Binder design against an acidic leucine-rich nuclear phosphoprotein 32 family member

The target is an acidic leucine-rich nuclear phosphoprotein 32 family member from Bilateria, possibly a single domain of it.

Target sequence: CIASSERRSRMDMKKRIHLECIVLQVKELVLDNCRSNEGKIEGLTDEFEELEFLSTINVGLTTVAHLPKLKKLKKLELSDNRISGGLEVLADKCPNLTHLNLSGNKIKDLSTIEPLKELGSLKSLDLFNCEVTNLNEYRDNGGKYRCISAN

Starting minibinder: SNEAKVRVVAPMKAKLSEEQVKEFKEKLKEKLEEYGFKNIEINIKKIKEKKDYYVYKVKVRAIILYSHLYKLKHLKEIFKDVLKEVLQ

Computed backbone of the complex, before any changes:
């Protein structure tokens, strides 16, 4: 009966494996037009470790310092917030970012976006409707900052 | 304005008939609605065939209130419970 017992045990194990092998991955999260609290969005935590796309358009953000670490994040939509600086943290929080949309924010100086050079995978940066695009230095070099993905 | 769009990808190992896949989809939608998800779109595709089971790629797109995002932690149990019901 040992061989019979072992065969039943193998059958039971296969059945349990089928029932327990569901893997959940949250890859996209859109939280547009919700409310942030001092740069923190309730419910947005580093437990979303598989997240590839995050949108927080028009949520009143003044900083990105409180974003959780999202190591697989590729696209980040931050349009129509009130961000004026602190972009250096993105290299730590979202190191694999390829697309960053900061359109409609309060970015006034080229020095503010200089830390984005640390994002080695960044292909696209959108600064449309930010004051920085009105600077002569930006206009003279605008293709460099707006069209990173072109190279 | 207080809603989150969620996309979930869940590999599922099971051996289901085409009718059972349809039943799983319908029951999953009903269960997700009970948890407050809305505008639910479910796509299920068989991506591998093994001797004893198939591997399905289950994609769910839905909307849920921002204040209810913590409910995402329950999705695994919801999927499992619906699968058990379909297999009975």
């Amino acid at each position: 009966c040992i061989a019979s017992s072992e065969r039943r045990s193998r059958m039971d194990m296969k059945k349990r494996i089928h029932l327990e092998c569901i893997v959940l991955q949250v890859k996209e999260l859109v939280l547009d037009n919700c409310r942030s609290n001092e740069g923190k969005i309730e419910g947005l935590t580093d437990e979303f470790e598989e997240l590839e796309f995050l949108s927080t358009i028009n949520v009143g953000l003044t900083t990105v310092a409180h974003l959780p670490k999202l190591k697989k994040l590729k696209k980040l939509e931050l349009s129509d917030n009130r961000i004026s600086g602190g972009l250096e943290v993105l290299a730590d929080k979202c190191p694999n970012l390829t697309h960053l949309n900061l359109s409609g924010n309060k970015i006034k100086d080229l020095s503010t976006i200089e830390p984005l050079k640390e994002l080695g995978s960044l292909k696209s940066l959108d600064l449309f409707n930010c004051e920085v695009t009105n600077l002569n230095e930006y206009r003279d070099n605008g293709g460099k900052y707006r069209c990173i993905s072109a190279n | 304005s207080n809603e989150a769009k969620v996309r979930v990808v869940a590999p599922m190992k099971a051996k289901l008939s085409e009718e059972q896949v349809k039943e799983f989809k319908e029951k999953l939608k009903e269960k997700l609605e009970e948890y407050g998800f809305k505008n639910i779109e479910i796509n299920i595709k068989k991506i591998k065939e093994k001797k004893d089971y198939y591997v399905y790629k289950v994609k769910v797109r839905a909307i849920i209130l921002y204040s209810h995002l913590y409910k995402l932690k329950h999705l695994k149990e919801i999927f499992k419970d619906v699968l058990k019901e379909v297999l009975q």

Every structure and every effect on binding here is a computational prediction, and none has been measured.

The first round makes p.Glu3Arg in the binder's first strand, where the glutamate only grazes target Val30 and Leu31. This binder should bind about as avidly as the starting design, which remains the parent. The arginine brushes target Asn33 and Cys34, and binder Tyr66 stops packing against target Glu42. Position 3 is probably too peripheral for its charge to matter.

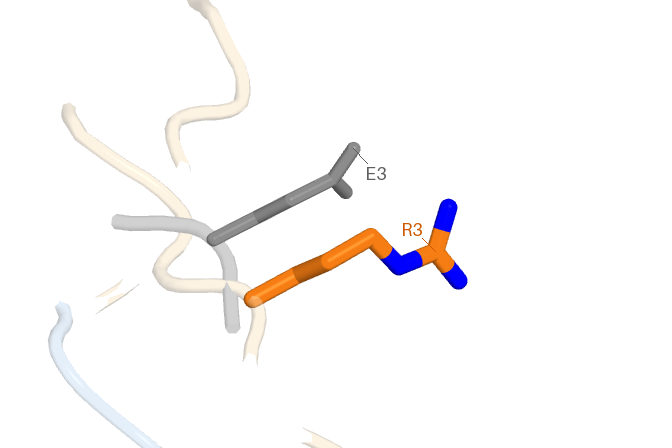
The site of p.Glu3Arg, old side chain gray and new one orange, with no target residue (blue in these close-ups) near enough to draw. Here and below, any dashes link polar atoms that lie close in one sampled model; some don't hold up in repeat predictions, and the text doesn't count them.

Next door, p.Ala4Leu replaces an alanine in glancing contact with target Leu29, Val30 and Leu31. The replacement is predicted to weaken binding greatly. No reliable pose emerges, so we can only infer that there is too little room for a leucine here.

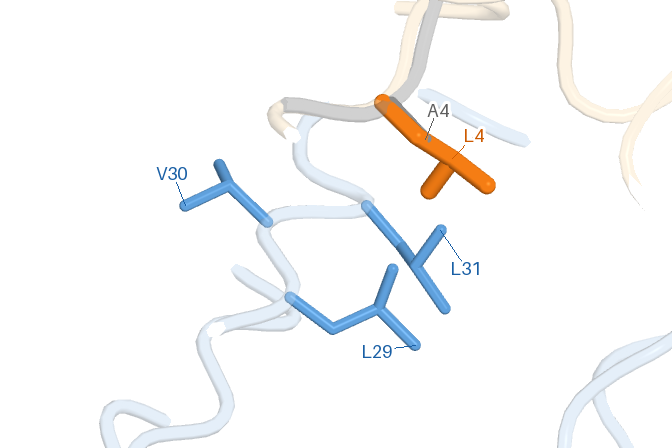
p.Ala4Leu laid onto the parent's pose, beside target Leu29, Val30 and Leu31.

The replacement p.Asp52Asn neutralizes a binder loop residue that has no lasting contact with the target. Afterwards, the computed affinity is about the same, and the parent stays. The asparagine finds no steady partner either, and the loss of binder Tyr66's packing against target Glu42 again seems to cost little.

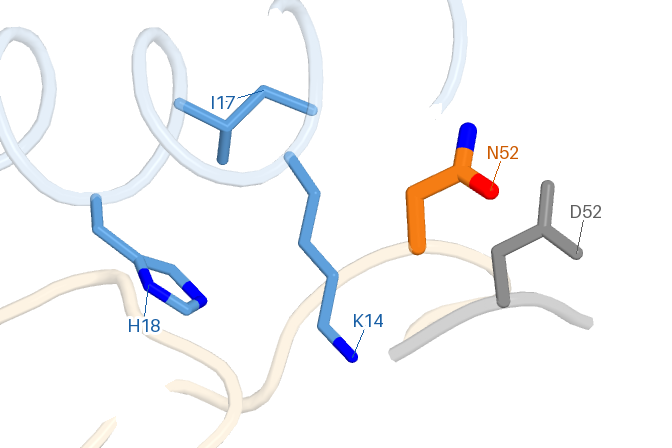
p.Asp52Asn with target Lys14, Ile17 and His18.

In the binder's second helix, p.Leu72Tyr changes a leucine that rests against target Phe48. The variant should bind about as avidly as the parent and is not kept. In a shifted pose, the tyrosine contacts target Leu29, Leu31, Gly43, Leu44 and Phe48 and hydrogen-bonds to the backbone of Glu42 and Leu44. Binder Lys5 gains a backbone bond to target Asp32, while binder Tyr66 loses its Glu42 packing. A richer set of contacts need not make a better interface.

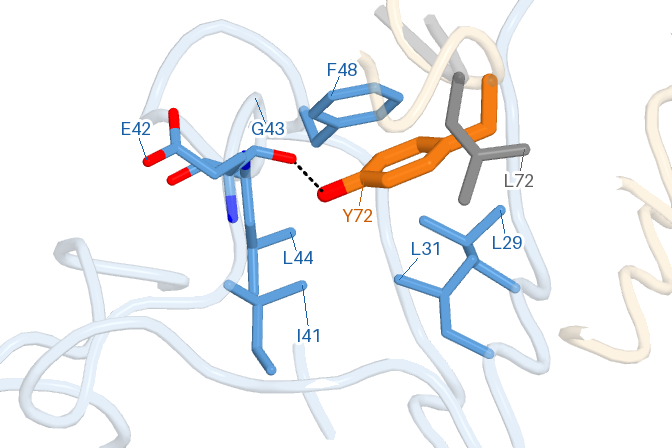
p.Leu72Tyr, parent laid onto the new pose, among target Leu29, Leu31, Glu42, Leu44 and Phe48.

The next round combines p.Ala10Val + p.Tyr53Asn + p.Phe79Met. Binder Ala10 just reaches target Val23, and the other two residues have no steady target contact. Together they are predicted to weaken binding severely, and no convincing complex forms. Crowding at the strand or disturbed packing within the binder could be responsible, but the three effects cannot be separated.

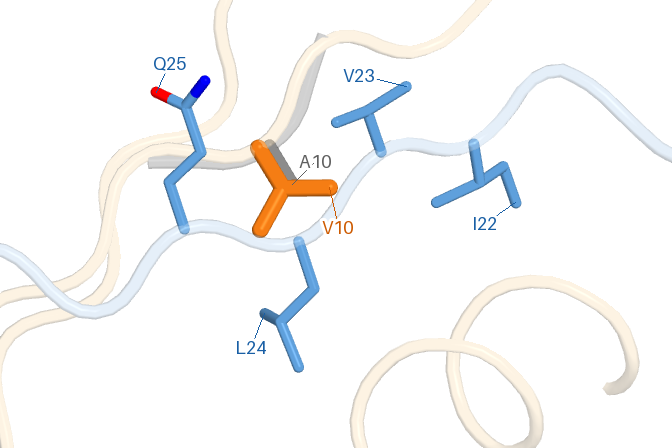
p.Ala10Val laid onto the parent's pose, with target Ile22, Val23, Leu24 and Gln25.

In p.Ala4Leu + p.Arg7Asn + p.Leu75Arg, the leucine at position 4 returns in company. Binder Arg7 pairs with the backbone of target Lys27 and Glu28 and forms a salt bridge with Glu28, while binder Leu75 leans on target Leu24. The expected affinity is far lower, with no dependable pose. Since p.Ala4Leu does as much alone, we learn little about the other two.

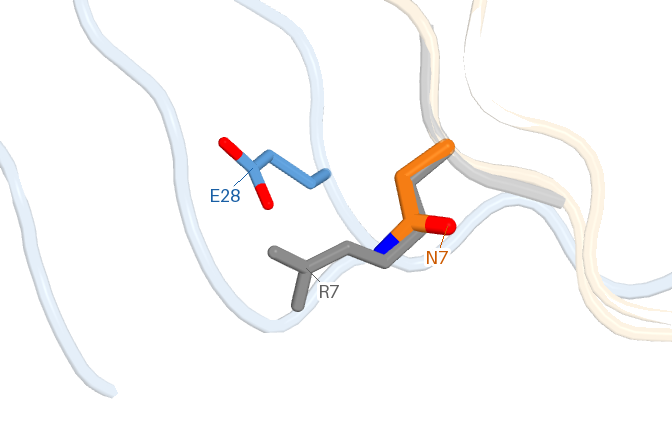
p.Arg7Asn laid onto the parent's pose, next to target Glu28.

Then comes p.Pro11Ile + p.His74Asp + p.Lys84Asn. The proline sits in the binder's first strand against target Val23, and neither helix residue holds a target contact. This binder should bind far more avidly than the parent, and it becomes the new parent with all three replacements. Ile11 makes a backbone hydrogen bond to target Val23, and the pairing runs on to join binder Lys13 with target Cys21. Binder Val6 and Leu69 also gain packing against target Leu29 and Gly43, respectively. Proline has no amide hydrogen to donate, so its removal plausibly lets the strands zip further, although this round does not isolate it.

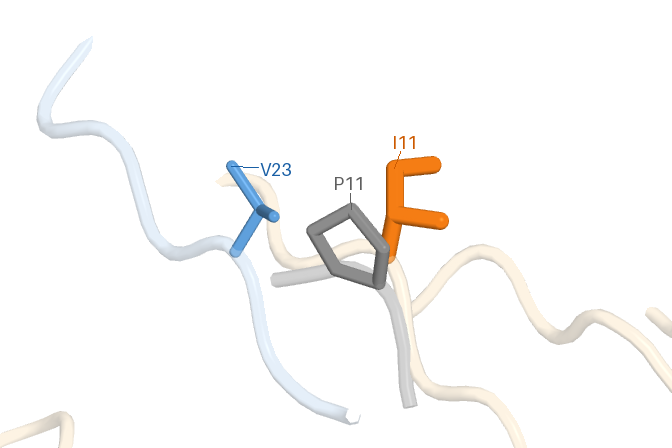
p.Pro11Ile beside target Val23.

On that background, p.Ser1Val + p.Val8Pro + p.Leu69Tyr alters a serine that skims target Asp32 to Cys34, a valine packed against target Leu24 and Val26, and a leucine against target Leu31 and Gly43. The combination is predicted to weaken binding sharply. Tyr69 reaches target Leu29, Leu31, Gly43 and Phe48 and bonds to the backbone of Glu42 and Leu44, but Val1 and Pro8 hold nothing, and binder Tyr66 loses target Ile41 and its Glu42 hydrogen bond. A proline in the middle of the pairing strand is the likeliest culprit.

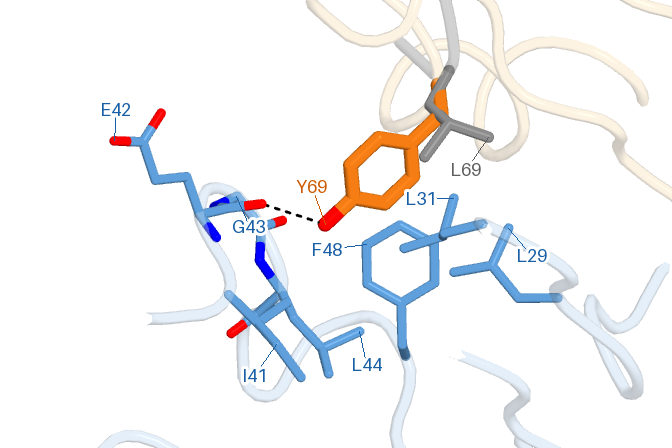
p.Leu69Tyr among target Leu29, Leu31, Glu42, Gly43, Leu44 and Phe48.

The same hydrophobic pair changes in p.Val8Glu + p.Leu69Glu + p.Asn84Gly, along with an asparagine that has no steady target partner. The modelled affinity is much lower. The binder docks differently, with Glu8 against target Val26 and Leu29, and Glu69 and Gly84 disengaged. Carboxylates presumably suit this greasy surface poorly, and glycine may also loosen the helix.

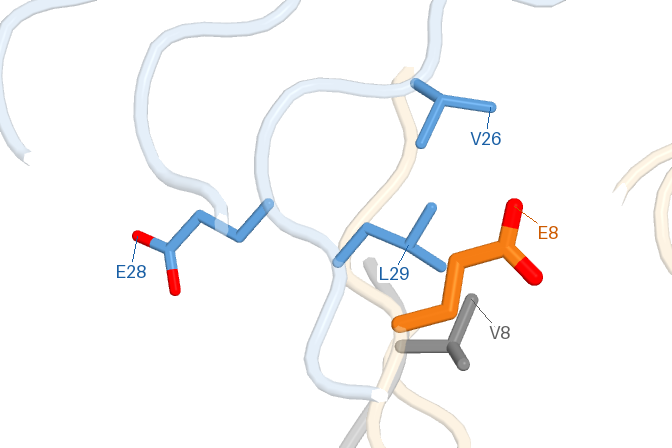
p.Val8Glu, parent laid onto the new pose, with target Val26, Glu28 and Leu29.

With p.Val8Ser + p.Ile11Val + p.Phe79Lys, the changes fall on Val8 again, on the isoleucine paired with target Val23, and on a phenylalanine that in this parent covers target Ile22 and Leu24. The variant should bind far less avidly than the parent. It cannot be placed with confidence, perhaps because the hydrophobic cover over target Leu24 turns polar.

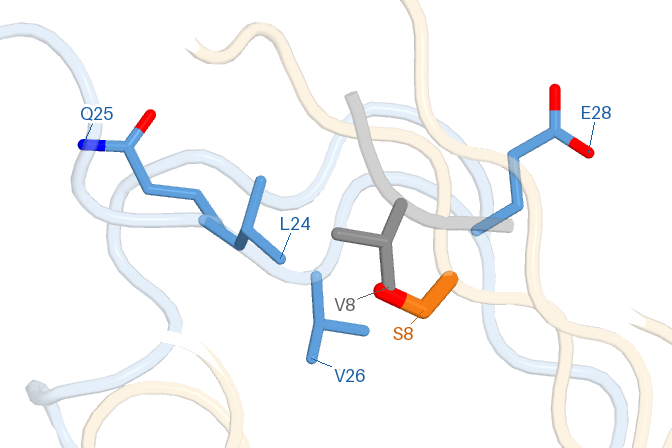
p.Val8Ser with target Leu24, Gln25, Val26 and Glu28.

The single replacement p.Arg7Gln removes an arginine that lies along target Lys27 and Glu28 and forms a salt bridge with the latter. It is predicted to weaken binding. Glutamine preserves the backbone bonds and the Glu28 packing, but gives up the salt bridge and the Lys27 packing. Losing a positive charge beside an acidic residue is a reasonable explanation.

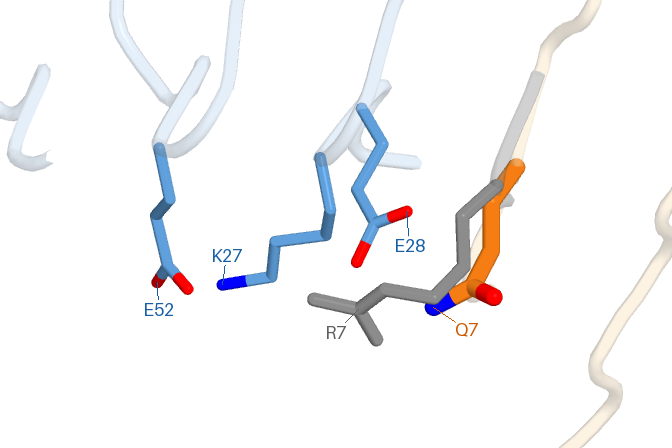
p.Arg7Gln with target Lys27, Glu28 and Glu52.

One residue back, p.Val6Glu replaces a valine that sits against target Leu29. After this change, the computed affinity is lower. The binder adopts another pose, with the glutamate against target Leu31 and Cys34, which suggests that the original hydrophobic contact does not readily accept a charge.

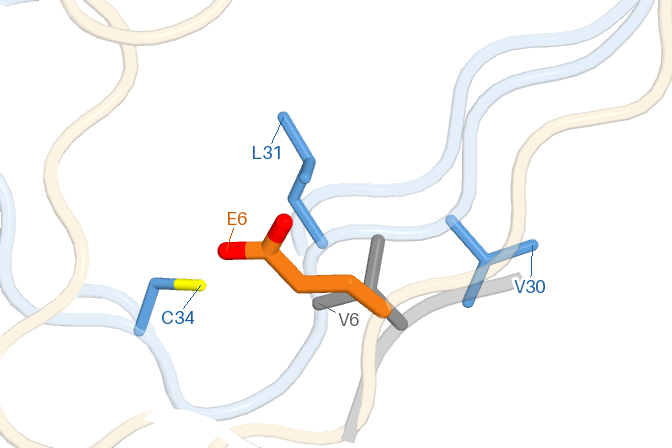
p.Val6Glu, parent laid onto the new pose, near target Val30, Leu31 and Cys34.

Late in the second helix, p.Asn84Leu changes a residue with no stable target contact. This binder should bind about as avidly as the parent, which is retained. The leucine finds target Leu19, but the pose shifts, and binder Arg7, Val8 and Leu69 lose their packing against target Lys27, Val26 and Leu31, respectively. The gain and the losses may simply cancel.

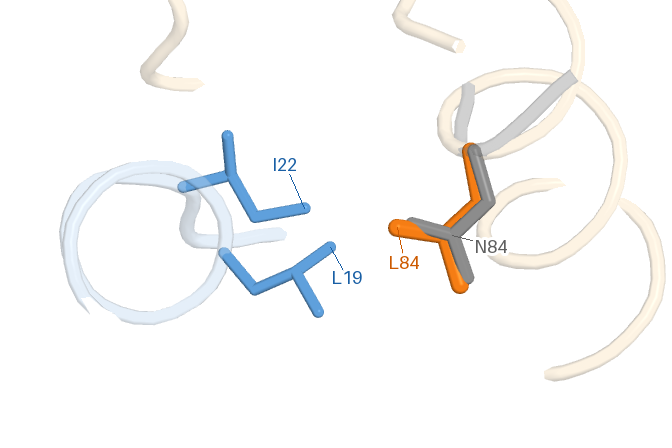
p.Asn84Leu, parent laid onto the new pose, with target Leu19 and Ile22.

In p.Ser1Phe + p.Asn2Leu + p.Leu72Ser, the binder's first two residues only brush the loop around target Cys34, whereas Leu72 packs against target Val26 and Phe48. The set is predicted to weaken binding greatly. None of the new residues keeps a steady contact, and in the shifted pose binder Val6, Val8 and Ala10 lose packing too. Shrinking Leu72 to a small polar residue is the natural suspect, since tyrosine is tolerated there.

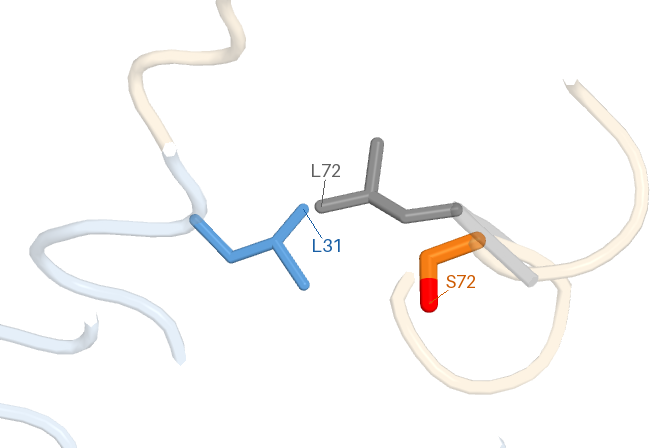
p.Leu72Ser, parent laid onto the new pose, near target Leu31.

The replacement p.Arg7Lys returns to the arginine on target Lys27 and Glu28. The predicted affinity is higher, and this design becomes the parent. Like glutamine, lysine keeps the backbone bonds and Glu28 packing without the salt bridge or Lys27 packing, and binder Val8 also lets go of target Val26. The contacts therefore do not explain the gain. Positive charge may set lysine apart from glutamine, but its advantage over arginine is unclear.

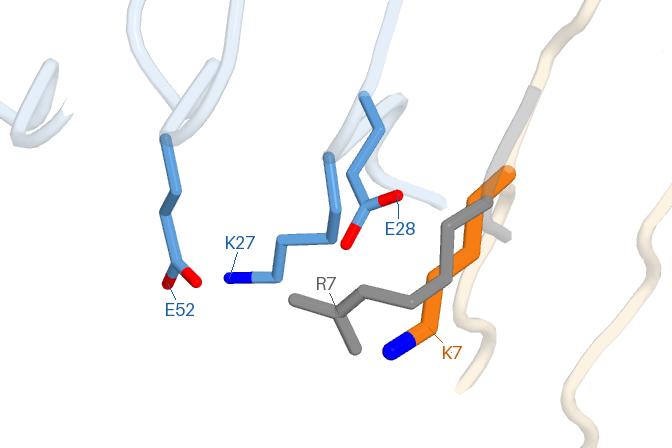
p.Arg7Lys with target Lys27, Glu28 and Glu52.

At the binder's amino terminus, p.Ser1Trp replaces the serine that skims target Asp32, Asn33 and Cys34. The variant should bind less avidly than the parent. Tryptophan merely grazes target Arg35, while the pose shifts, parting binder Lys13 from target Cys21 and binder Phe79 from target Ile22. Bulk at one end of the interface may thus unsettle the other.

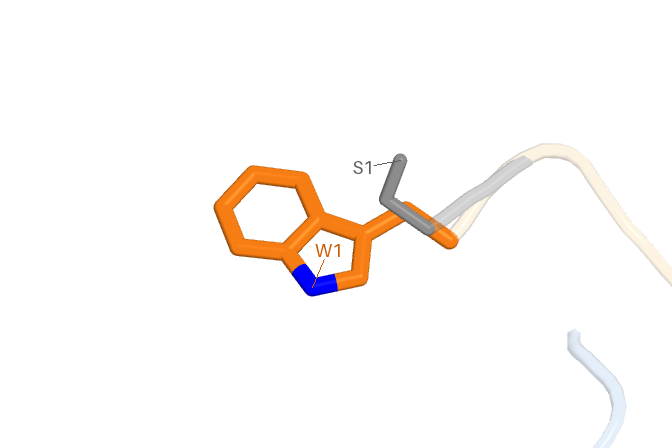
p.Ser1Trp, parent laid onto the new pose, with no target residue close enough to draw.

With p.Leu69Ile, the binder leucine resting on target Leu31 becomes its isomer. This is predicted to weaken binding severely. The pose is different, and the isoleucine hardly reaches target Gly43. Shape seems to matter as well as hydrophobicity, and branching at the beta carbon may fit this helical site badly.

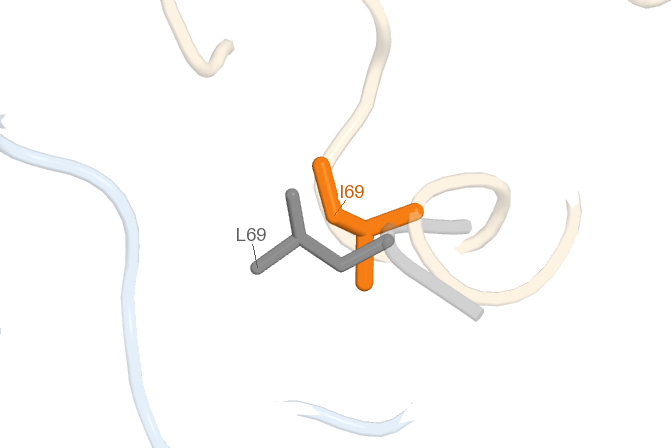
p.Leu69Ile, parent laid onto the new pose, with no target residue within drawing range.

The combination p.Lys7Arg + p.Ile11Pro + p.Asn84Lys restores the starting sequence except for Asp74. In the parent, Lys7 pairs with target Lys27 and Glu28, Ile11 pairs with target Val23, and Asn84 lightly touches target Arg16. The expected affinity is far lower. The pose slips, putting Pro11 on target Lys27, Lys84 on target Leu19 and Arg7 on target Val30. Arg7 forms a salt bridge with target Glu28 as binder Arg61 loses its own, and the backbone bonds from binder positions 7, 11 and 13 disappear. Asp74 alone evidently cannot sustain the earlier gains, which fits the idea that proline interrupts the pairing.

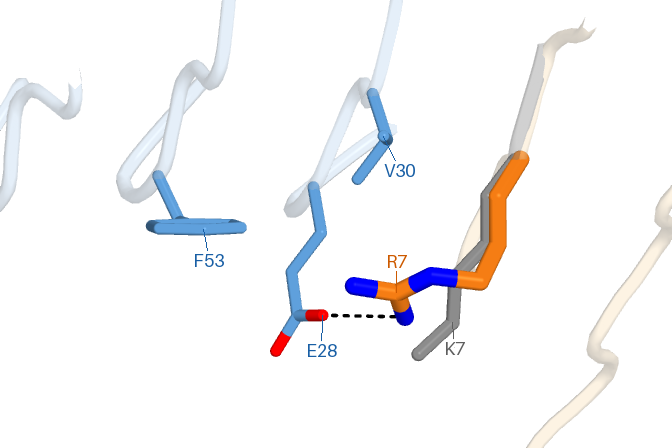
p.Lys7Arg, parent laid onto the new pose, with target Glu28, Val30 and Phe53.

The replacement p.Lys13Leu changes the binder residue whose backbone bonds to target Cys21. This binder should bind far less avidly than the parent, and it has no trustworthy pose. Leucine could make the same backbone bond, so the contacts leave this loss unexplained.

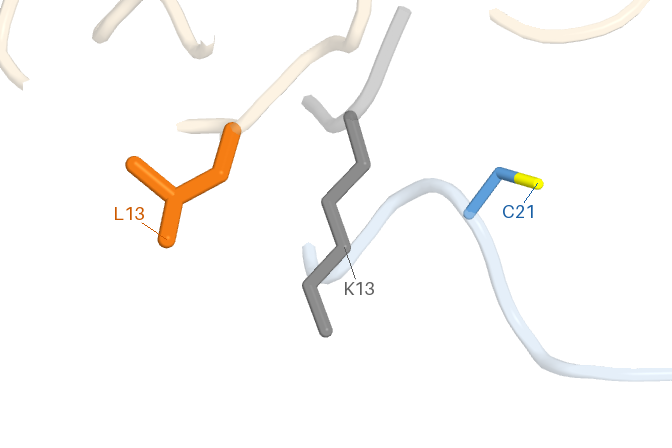
p.Lys13Leu laid onto the parent's pose, beside target Cys21.

The best design overall carries p.Arg7Lys + p.Pro11Ile + p.His74Asp + p.Lys84Asn. Its interface is modelled with confidence, and it is predicted to bind far better than the starting design.

Final sequence: SNEAKVKVVAIMKAKLSEEQVKEFKEKLKEKLEEYGFKNIEINIKKIKEKKDYYVYKVKVRAIILYSHLYKLKDLKEIFKDVLNEVLQ

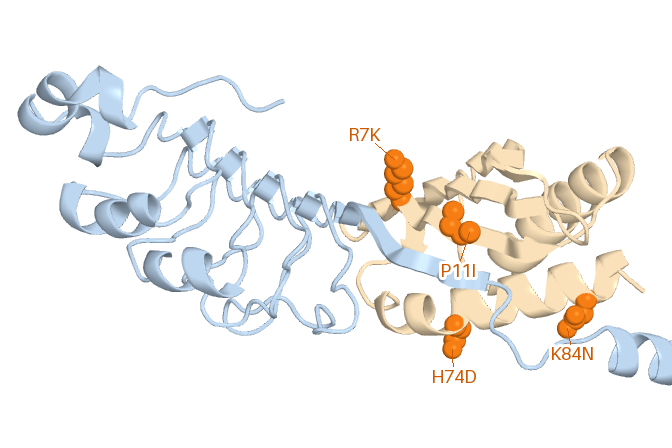
The final complex, target pale blue and binder pale orange, with side chains that differ from the start as orange spheres.

What the predictions favor against this target is an unbroken binder strand, from Lys5 to Lys13, paired through its backbone with the target from Val30 back to Cys21. Along the binder strand they prefer valines at 6 and 8, facing target Leu29 and Leu24, a residue able to donate a backbone hydrogen bond at 11, such as isoleucine, and lysines at 7 and 13. Binder Arg61 supplies a salt bridge to target Glu28.

Beside the strand, they favor a hydrophobic face, with binder Tyr66 and Leu69 on target Leu31, binder Leu72 (or tyrosine) on target Phe48, and binder Leu75 and Phe79 on target Leu24. Binder Met12, Lys76, Phe79 and Lys80 gather around target Ile22, with Lys76 also bridging to target Glu20, though none of these four is varied alone.

The single replacements argue against leucine at binder positions 4 and 13, tryptophan at 1, glutamate at 6, glutamine at 7 and isoleucine at 69. The combined rounds suggest, less firmly, keeping proline out of the pairing strand and keeping charged or small polar side chains away from positions 8, 69, 72 and 79.